# Minibinder mutations at the surface of a Micromonospora GNAT family N-acetyltransferase

Target: MITTDHAAALAGTWAGFTVRLATTPDDLQAVVALRRRLRRHDAFYDPDGDALRDAVSYVWIAERDGDLVATGRAIPFATGAARSLEIDAPVADIGVDNSFMEIGGLVADPGSGLLAGQAIMRLATAWMAHNTACRRVFGFCRQPVTVFYRRLGFAVRPTPFVPTRSTVSGIPLFLIHRDLAAPV

Starting binder, 68 residues: MRERRRELERLMEKMPEAYRRFKKKVKRIKKKSPNSDEEILRAIFEFRQKLNKILAEYDRILRKERRR

In silico complex, binder last:
Amino acid sequence: MITTDHAAALAGTWAGFTVRLATTPDDLQAVVALRRRLRRHDAFYDPDGDALRDAVSYVWIAERDGDLVATGRAIPFATGAARSLEIDAPVADIGVDNSFMEIGGLVADPGSGLLAGQAIMRLATAWMAHNTACRRVFGFCRQPVTVFYRRLGFAVRPTPFVPTRSTVSGIPLFLIHRDLAAPV
Amino acid sequence: MRERRRELERLMEKMPEAYRRFKKKVKRIKKKSPNSDEEILRAIFEFRQKLNKILAEYDRILRKERRR
Repeated sequence: MITTDHAAALAGTWAGFTVRLATTPDDLQAVVALRRRLRRHDAFYDPDGDALRDAVSYVWIAERDGDLVATGRAIPFATGAARSLEIDAPVADIGVDNSFMEIGGLVADPGSGLLAGQAIMRLATAWMAHNTACRRVFGFCRQPVTVFYRRLGFAVRPTPFVPTRSTVSGIPLFLIHRDLAAPV
Repeated sequence: MRERRRELERLMEKMPEAYRRFKKKVKRIKKKSPNSDEEILRAIFEFRQKLNKILAEYDRILRKERRR
């Protein structure tokens, strides 16, 4: 999503990382460059699909000392652009509807690894809960990544699914989901 | 206000088809020229602006309703 107010685009600072929305063409080009540098050997790397999804996503960036070190995205399910639809993920099992956003595309520079990804997930979900109609987020990940999402308060469906379409056919994946409860 | 919310919901029901048309537009741009990066980026931002108008207003209305 595009915003004209930089203050509204800022999600916050956590552990030395500043998290904000990508709002300009330069921002998106920097995100594309980061994905290429870090993910070009990843089986899930889909730069053409990522460009299309960027058009309908909240694209988050994390910066440290002015350097872009991580990115992630949230796709409103209502857009029809969720990657889970492309791979026939069993989203009905968790009751996905138009109040959800699909989170994914999380990429971080190895030097800032888990902390930059945590910064994005913590601050972006809080921002979405405060600034959007979104009530729930979901996504999918490989088995080793499930620990990361559990520590962030996500439920992990114990039964994996195996996508039958896409370049990642045959890889077991796990649905993850979380309510974006407002602070009380 | 409830009439506007319902109108926005009707527009949102059309977003998957709008996204499919957008994907076809990008595919055509790529076929025409190997040096199409600027035109594709422009198409991305035009589409983002279209969606943001719908989603931002819907989000605003729903957030006001939750404060009730």

The binder lays two helices across the target. Helix 1 lies against target L52, V56 and A78 to A81, while helix 2 runs from target P25 past A55 to the loop holding T132, A133 and R135. All structures and effects described here come from computation, not measurement. Each trial mutates the template, the best design so far.

## Trial 1: Y19->W + I44->K + F45->V

Binder Y19 packs against target L52, V56 and A81, I44 against target A51 and A55, and F45 against target T23 to P25 and L28. Predicted binding drops sharply.

No reliable pose emerges, so new contacts cannot be assigned. Added bulk, a charge against two alanines and the loss of a ring could each contribute.

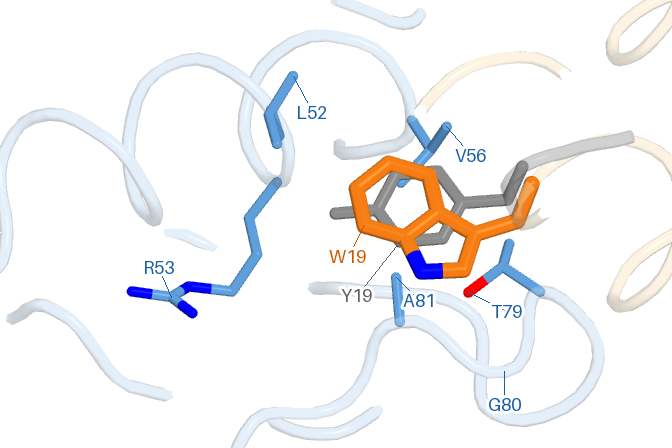
Y19->W near target L52, V56 and A81, with the old side chain gray, the new one orange and target residues blue. The close-ups each come from a single predicted structure, whose polar contacts are dashed; only those that persist from model to model count as bonds in the text.

## Trial 2: F45->L + R48->P

Binder F45 covers the patch around target P25. R48 hydrogen-bonds to the target backbone at A22, D54 and S57 and touches M1, I2 and A55. The variant is predicted to bind more weakly than the template.

L45 has no stable contact, P48 touches only target A55, and binder L41 loses target P25 and Q29. Leucine may be too short here, while proline cannot donate hydrogen bonds and may distort the helix.

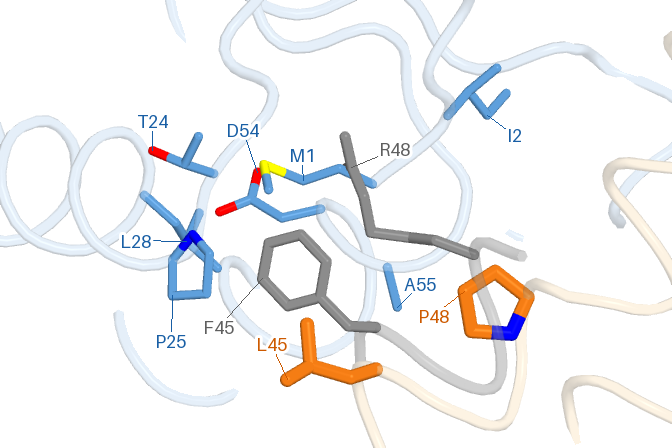
R48->P and F45->L near target P25, L28, D54 and A55.

## Trial 3: L51->F + N52->F + Y58->F

Binder L51 touches target V56, N52 hydrogen-bonds to the backbone of target I2, and binder Y58 rests on target A133. The combination likely favors complex formation and becomes the template.

F51 spans target V56 and T79, F52 covers target V56, S57 and Y58, and F58 meets target A78. Binder L55 also gains target Y58. Broader nonpolar burial is a plausible cause, though no single mutation can be credited.

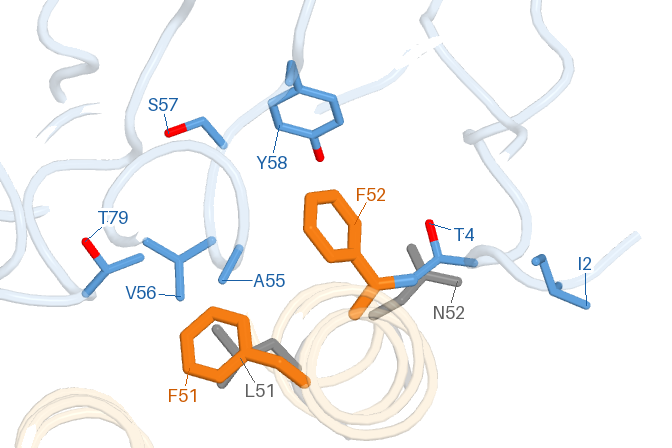
N52->F and L51->F near target V56, S57, Y58 and T79.

## Trial 4: R48->Y + F58->A

In the new template, binder R48 bonds to the backbone of target D54 and S57, and F58 packs against target A78. This variant is predicted to be a much weaker binder.

Y48 bonds to the backbone of target A22 instead and touches L28 and A55. Binder A58 makes no lasting contact, and binder M15 also loses target A78. Both the lost positive charge and the uncovered patch may matter.

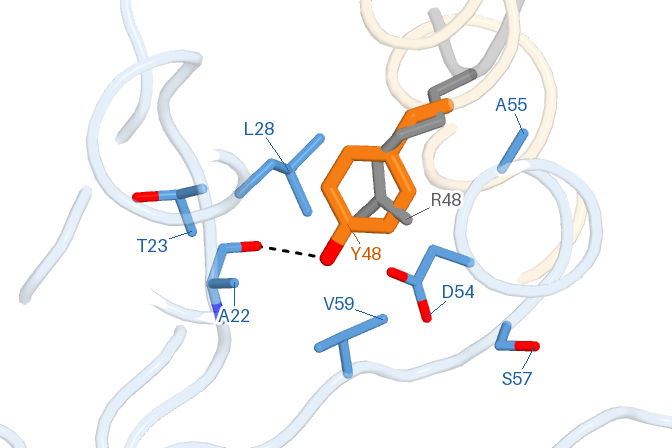
R48->Y near target A22, L28, D54 and S57.

## Trial 5: F45->K + R63->N + R66->V

Binder F45 lies on target T24 and P25. R63 and R66 bond to the backbone of target T132 and A133, respectively, with R66 close to the like-charged target R135. Together, the mutations are a large setback for predicted binding.

K45 keeps only target P25. N63 touches target A133 and bonds to R135, which V66 merely grazes. Removing the charge repulsion apparently does not make up for losing a ring and the bonds to the loop backbone.

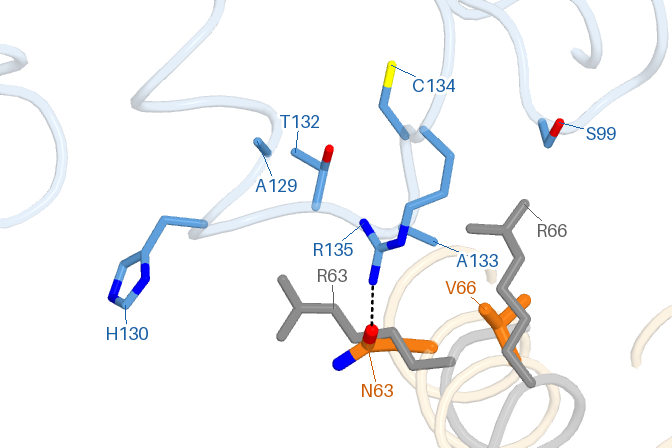
R63->N and R66->V near target T132, A133 and R135.

## Trial 6: R48->K + F52->T

Binder R48 bonds to the backbone of target D54 and S57, while F52 covers target V56 to Y58. Predicted binding moves in neither direction, and the template stays.

K48 keeps both bonds and the packing on target A55, suggesting that either long, positive donor serves. T52 has no persistent contact, so the ring at binder position 52 appears dispensable in this pairing.

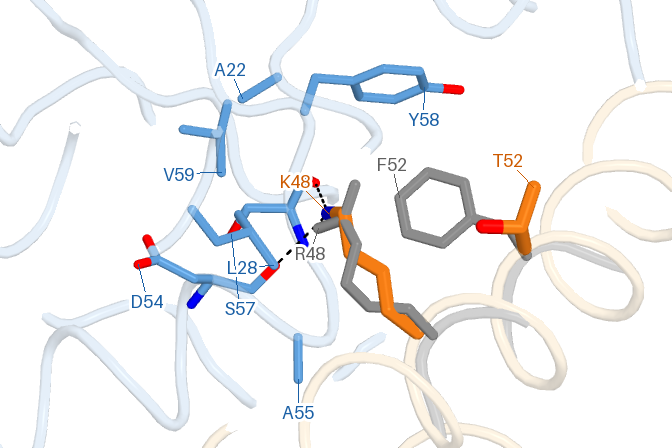
R48->K and F52->T near target D54, S57 and Y58.

## Trial 7: K30->Q + F47->Y + R66->V

Binder K30 forms a salt bridge with target D48, F47 packs against target A55 and V56, and R66 bonds to the backbone of target A133. The variant is expected to bind far more weakly than the template.

Q30 and V66 lose steady contact with the target, and Y47 keeps only V56. The missing polar links may be responsible, as may a hydroxyl placed near nonpolar surface.

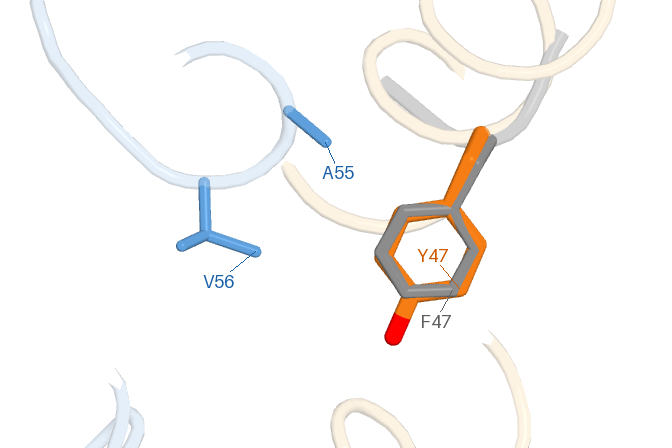
F47->Y near target A55 and V56.

## Trial 8: Y19->H + R48->G

Binder Y19 sits on target L52, V56 and A81, and R48 bonds to the backbone of target D54 and S57. The pair likely disfavors complex formation.

H19 retains target V56 and A81 and bonds to the backbone of L52, whereas G48 only brushes target M1 and A55. Glycine is the likelier cause, since it removes the side-chain hydrogen bonds and tends to destabilize helices.

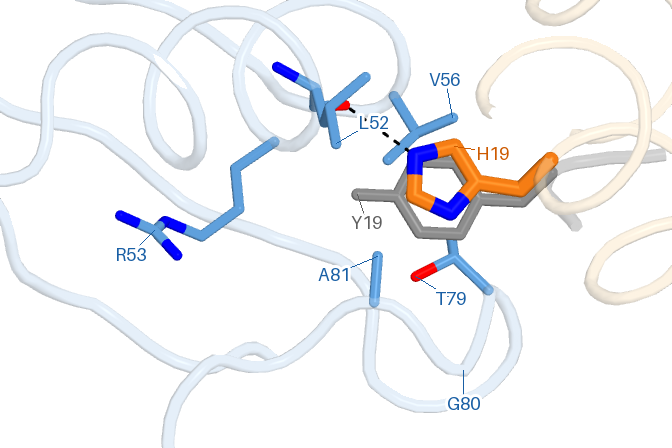
Y19->H near target L52, V56 and A81.

## Trial 9: Y19->H + R66->Q

Binder Y19 packs against target L52, V56 and A81. R66 bonds to the backbone of target A133 beside the positive R135. This variant is modelled as a stronger binder and becomes the template.

H19 again bonds to the backbone of target L52. Q66 keeps the bond to target A133 and adds one to R135. Unlike valine, glutamine seems to relieve the repulsion while still holding the loop. The two contributions are not separated, but the result supports glycine as the liability in trial 8.

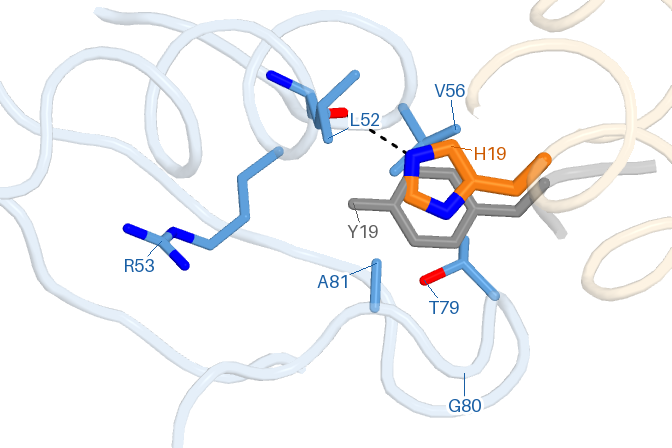
Y19->H among target L52, R53, V56 and A81.

## Trial 10: E9->R + K53->P

Neither binder E9 nor K53 has a stable contact with the target. The change is neutral for predicted binding and is not carried forward.

R9 and P53 also stay off the interface, which probably explains the tolerance. A proline within a helix could still reduce folding stability.

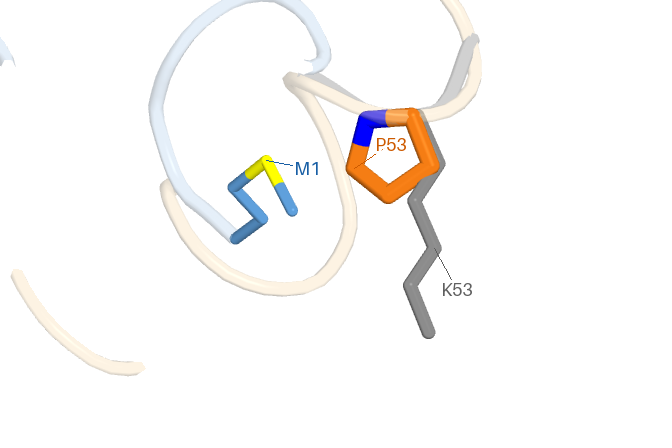
K53->P, shown with target M1.

## Trial 11: M15->S + F47->I

Binder M15 touches target A78, and F47 covers target A55 and V56. Predicted binding falls steeply.

The complex has no dependable pose. Serine shortens a nonpolar side chain and isoleucine replaces a flat ring with a branched group, so both may weaken packing against these small target residues.

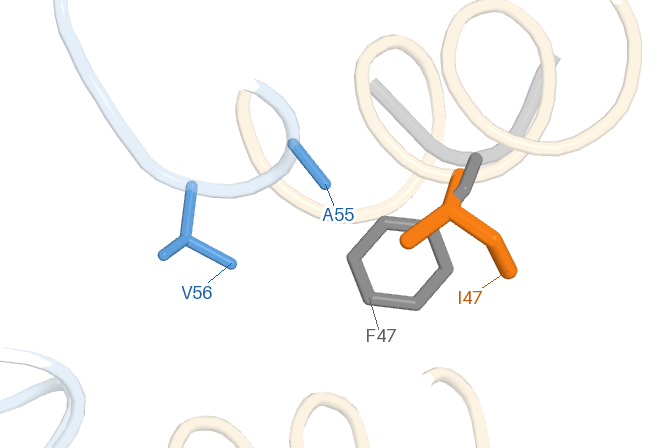
F47->I near target A55 and V56.

## Trial 12: K30->H + L55->M

Binder K30 pairs with target D48, and binder L55 packs against target Y58 and P76. The variant is expected to show much weaker binding than the template.

H30 scarcely reaches target D48, M55 keeps only target P76, and nearby packing shifts. Histidine is shorter than lysine and mostly uncharged. The loss of the salt bridge, shared with trial 7, is a plausible cause, though neither trial isolates it.

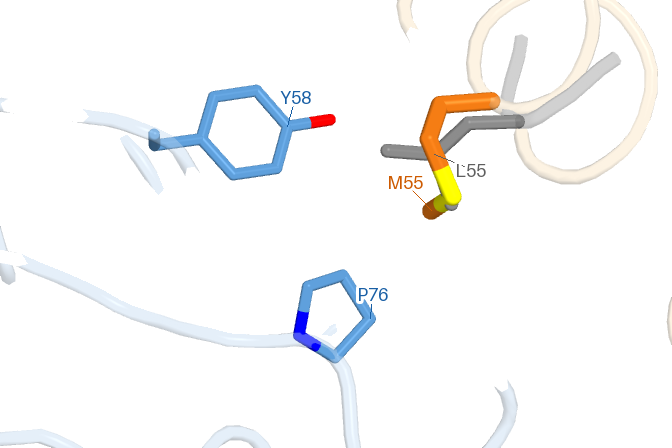
L55->M near target Y58 and P76.

## Trial 13: I44->V + F45->Y

Binder I44 touches target A51 and A55, and F45 touches target T24 and P25. The pair likely leaves complex formation unaffected, so the template stands.

Both positions keep their partners, with V44 adding target D54 and Y45 adding target L28. Preserving a branched nonpolar residue and an aromatic ring appears sufficient.

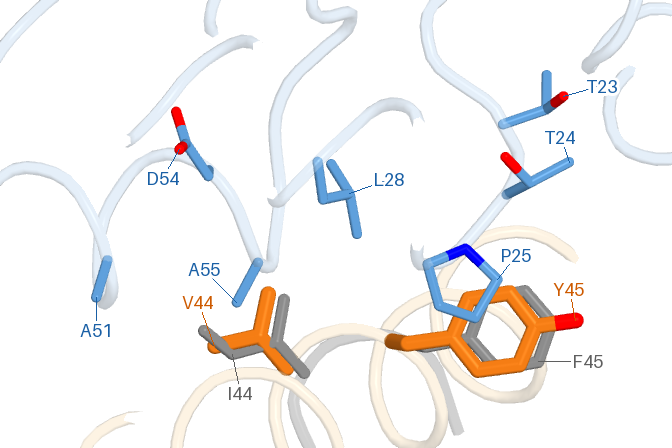
F45->Y and I44->V near target P25, L28, A51 and A55.

## Trial 14: I44->V + F45->Y + D59->H

Binder I44 and F45 lie on the target A55 and P25 patches. D59 touches target T132 and A133 and bonds to the A133 backbone. The variant is predicted to bind about as well as the template, which is retained.

H59 keeps the backbone bond and adds a bond to target Y58, while binder R63 loses its packing on target T132. Comparison with trial 13 suggests that position 59 does not need a negative charge.

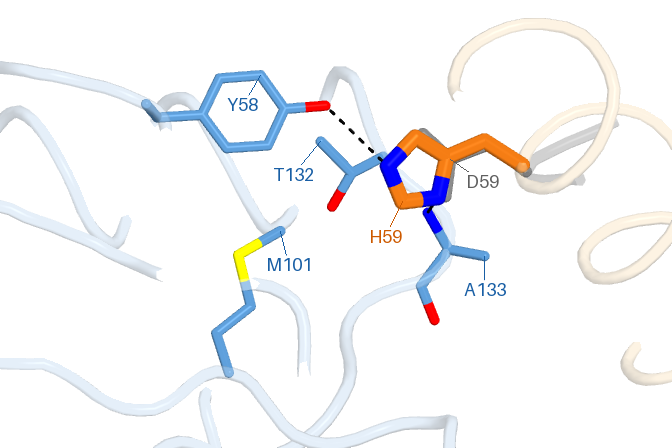
D59->H near target Y58, T132 and A133.

## Trial 15: I44->V + D59->H

Binder I44 rests on target A51 and A55, and D59 on target T132 and A133. The pair is a neutral change for computed binding and is not adopted.

V44 and H59 preserve these contacts and add target D54 and Y58, respectively. The contacts do not explain why these additions bring no benefit.

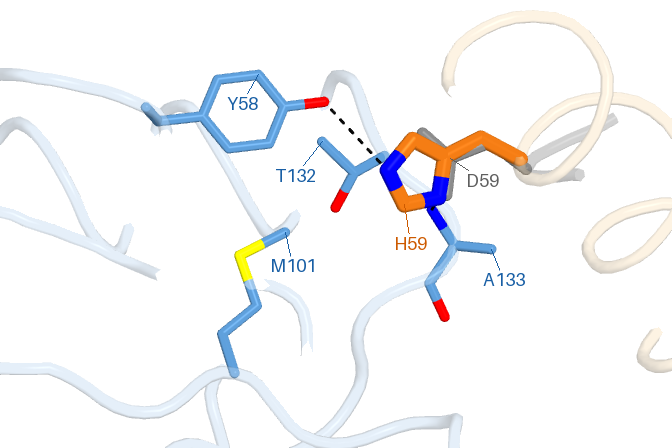
D59->H beside target Y58, M101, T132 and A133.

## Final design and target preferences

The best design is the trial 9 variant, Y19->H + L51->F + N52->F + Y58->F + R66->Q relative to the start. Its interface is confidently modelled, and it is predicted to bind more strongly than the starting binder.

Final sequence: MRERRRELERLMEKMPEAHRRFKKKVKRIKKKSPNSDEEILRAIFEFRQKFFKILAEFDRILRKEQRR

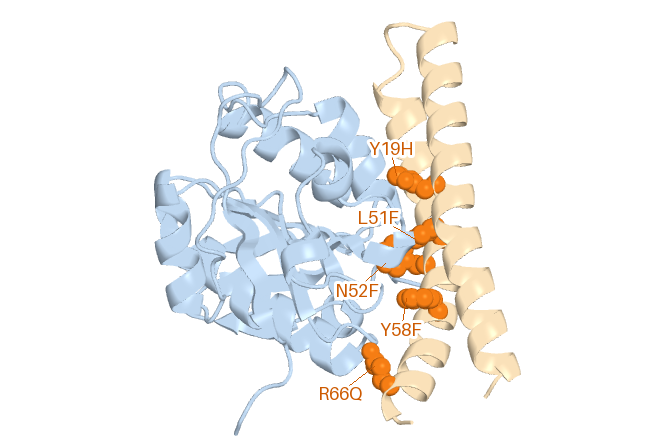
The final complex, with the target pale blue, the binder pale orange and side chains that differ from the start as orange spheres.

The predictions favor a nonpolar core with polar anchors, although each preference is inferred from combined mutations. The core has an aromatic ring at binder position 45 over target P25, and phenylalanines at 47, 51 and 58 against target A55, V56, T79 and A78. Binder M15 and L55 extend this packing, and position 44 accepts isoleucine or valine.

The favored anchors are lysine at binder position 30 for target D48, and arginine or lysine at 48 for the backbone of target D54 and S57. Histidine at 19 bonds to the target L52 backbone, while R63 and a neutral glutamine at 66 hold the loop from target T132 to R135. Binder positions 52 and 59 appear more permissive.

The changes to avoid are those seen in variants with weaker predicted binding: removing the ring at 45 or 58, replacing F47 or K30, shortening M15, placing proline, glycine or tyrosine at 48, and putting valine at 66.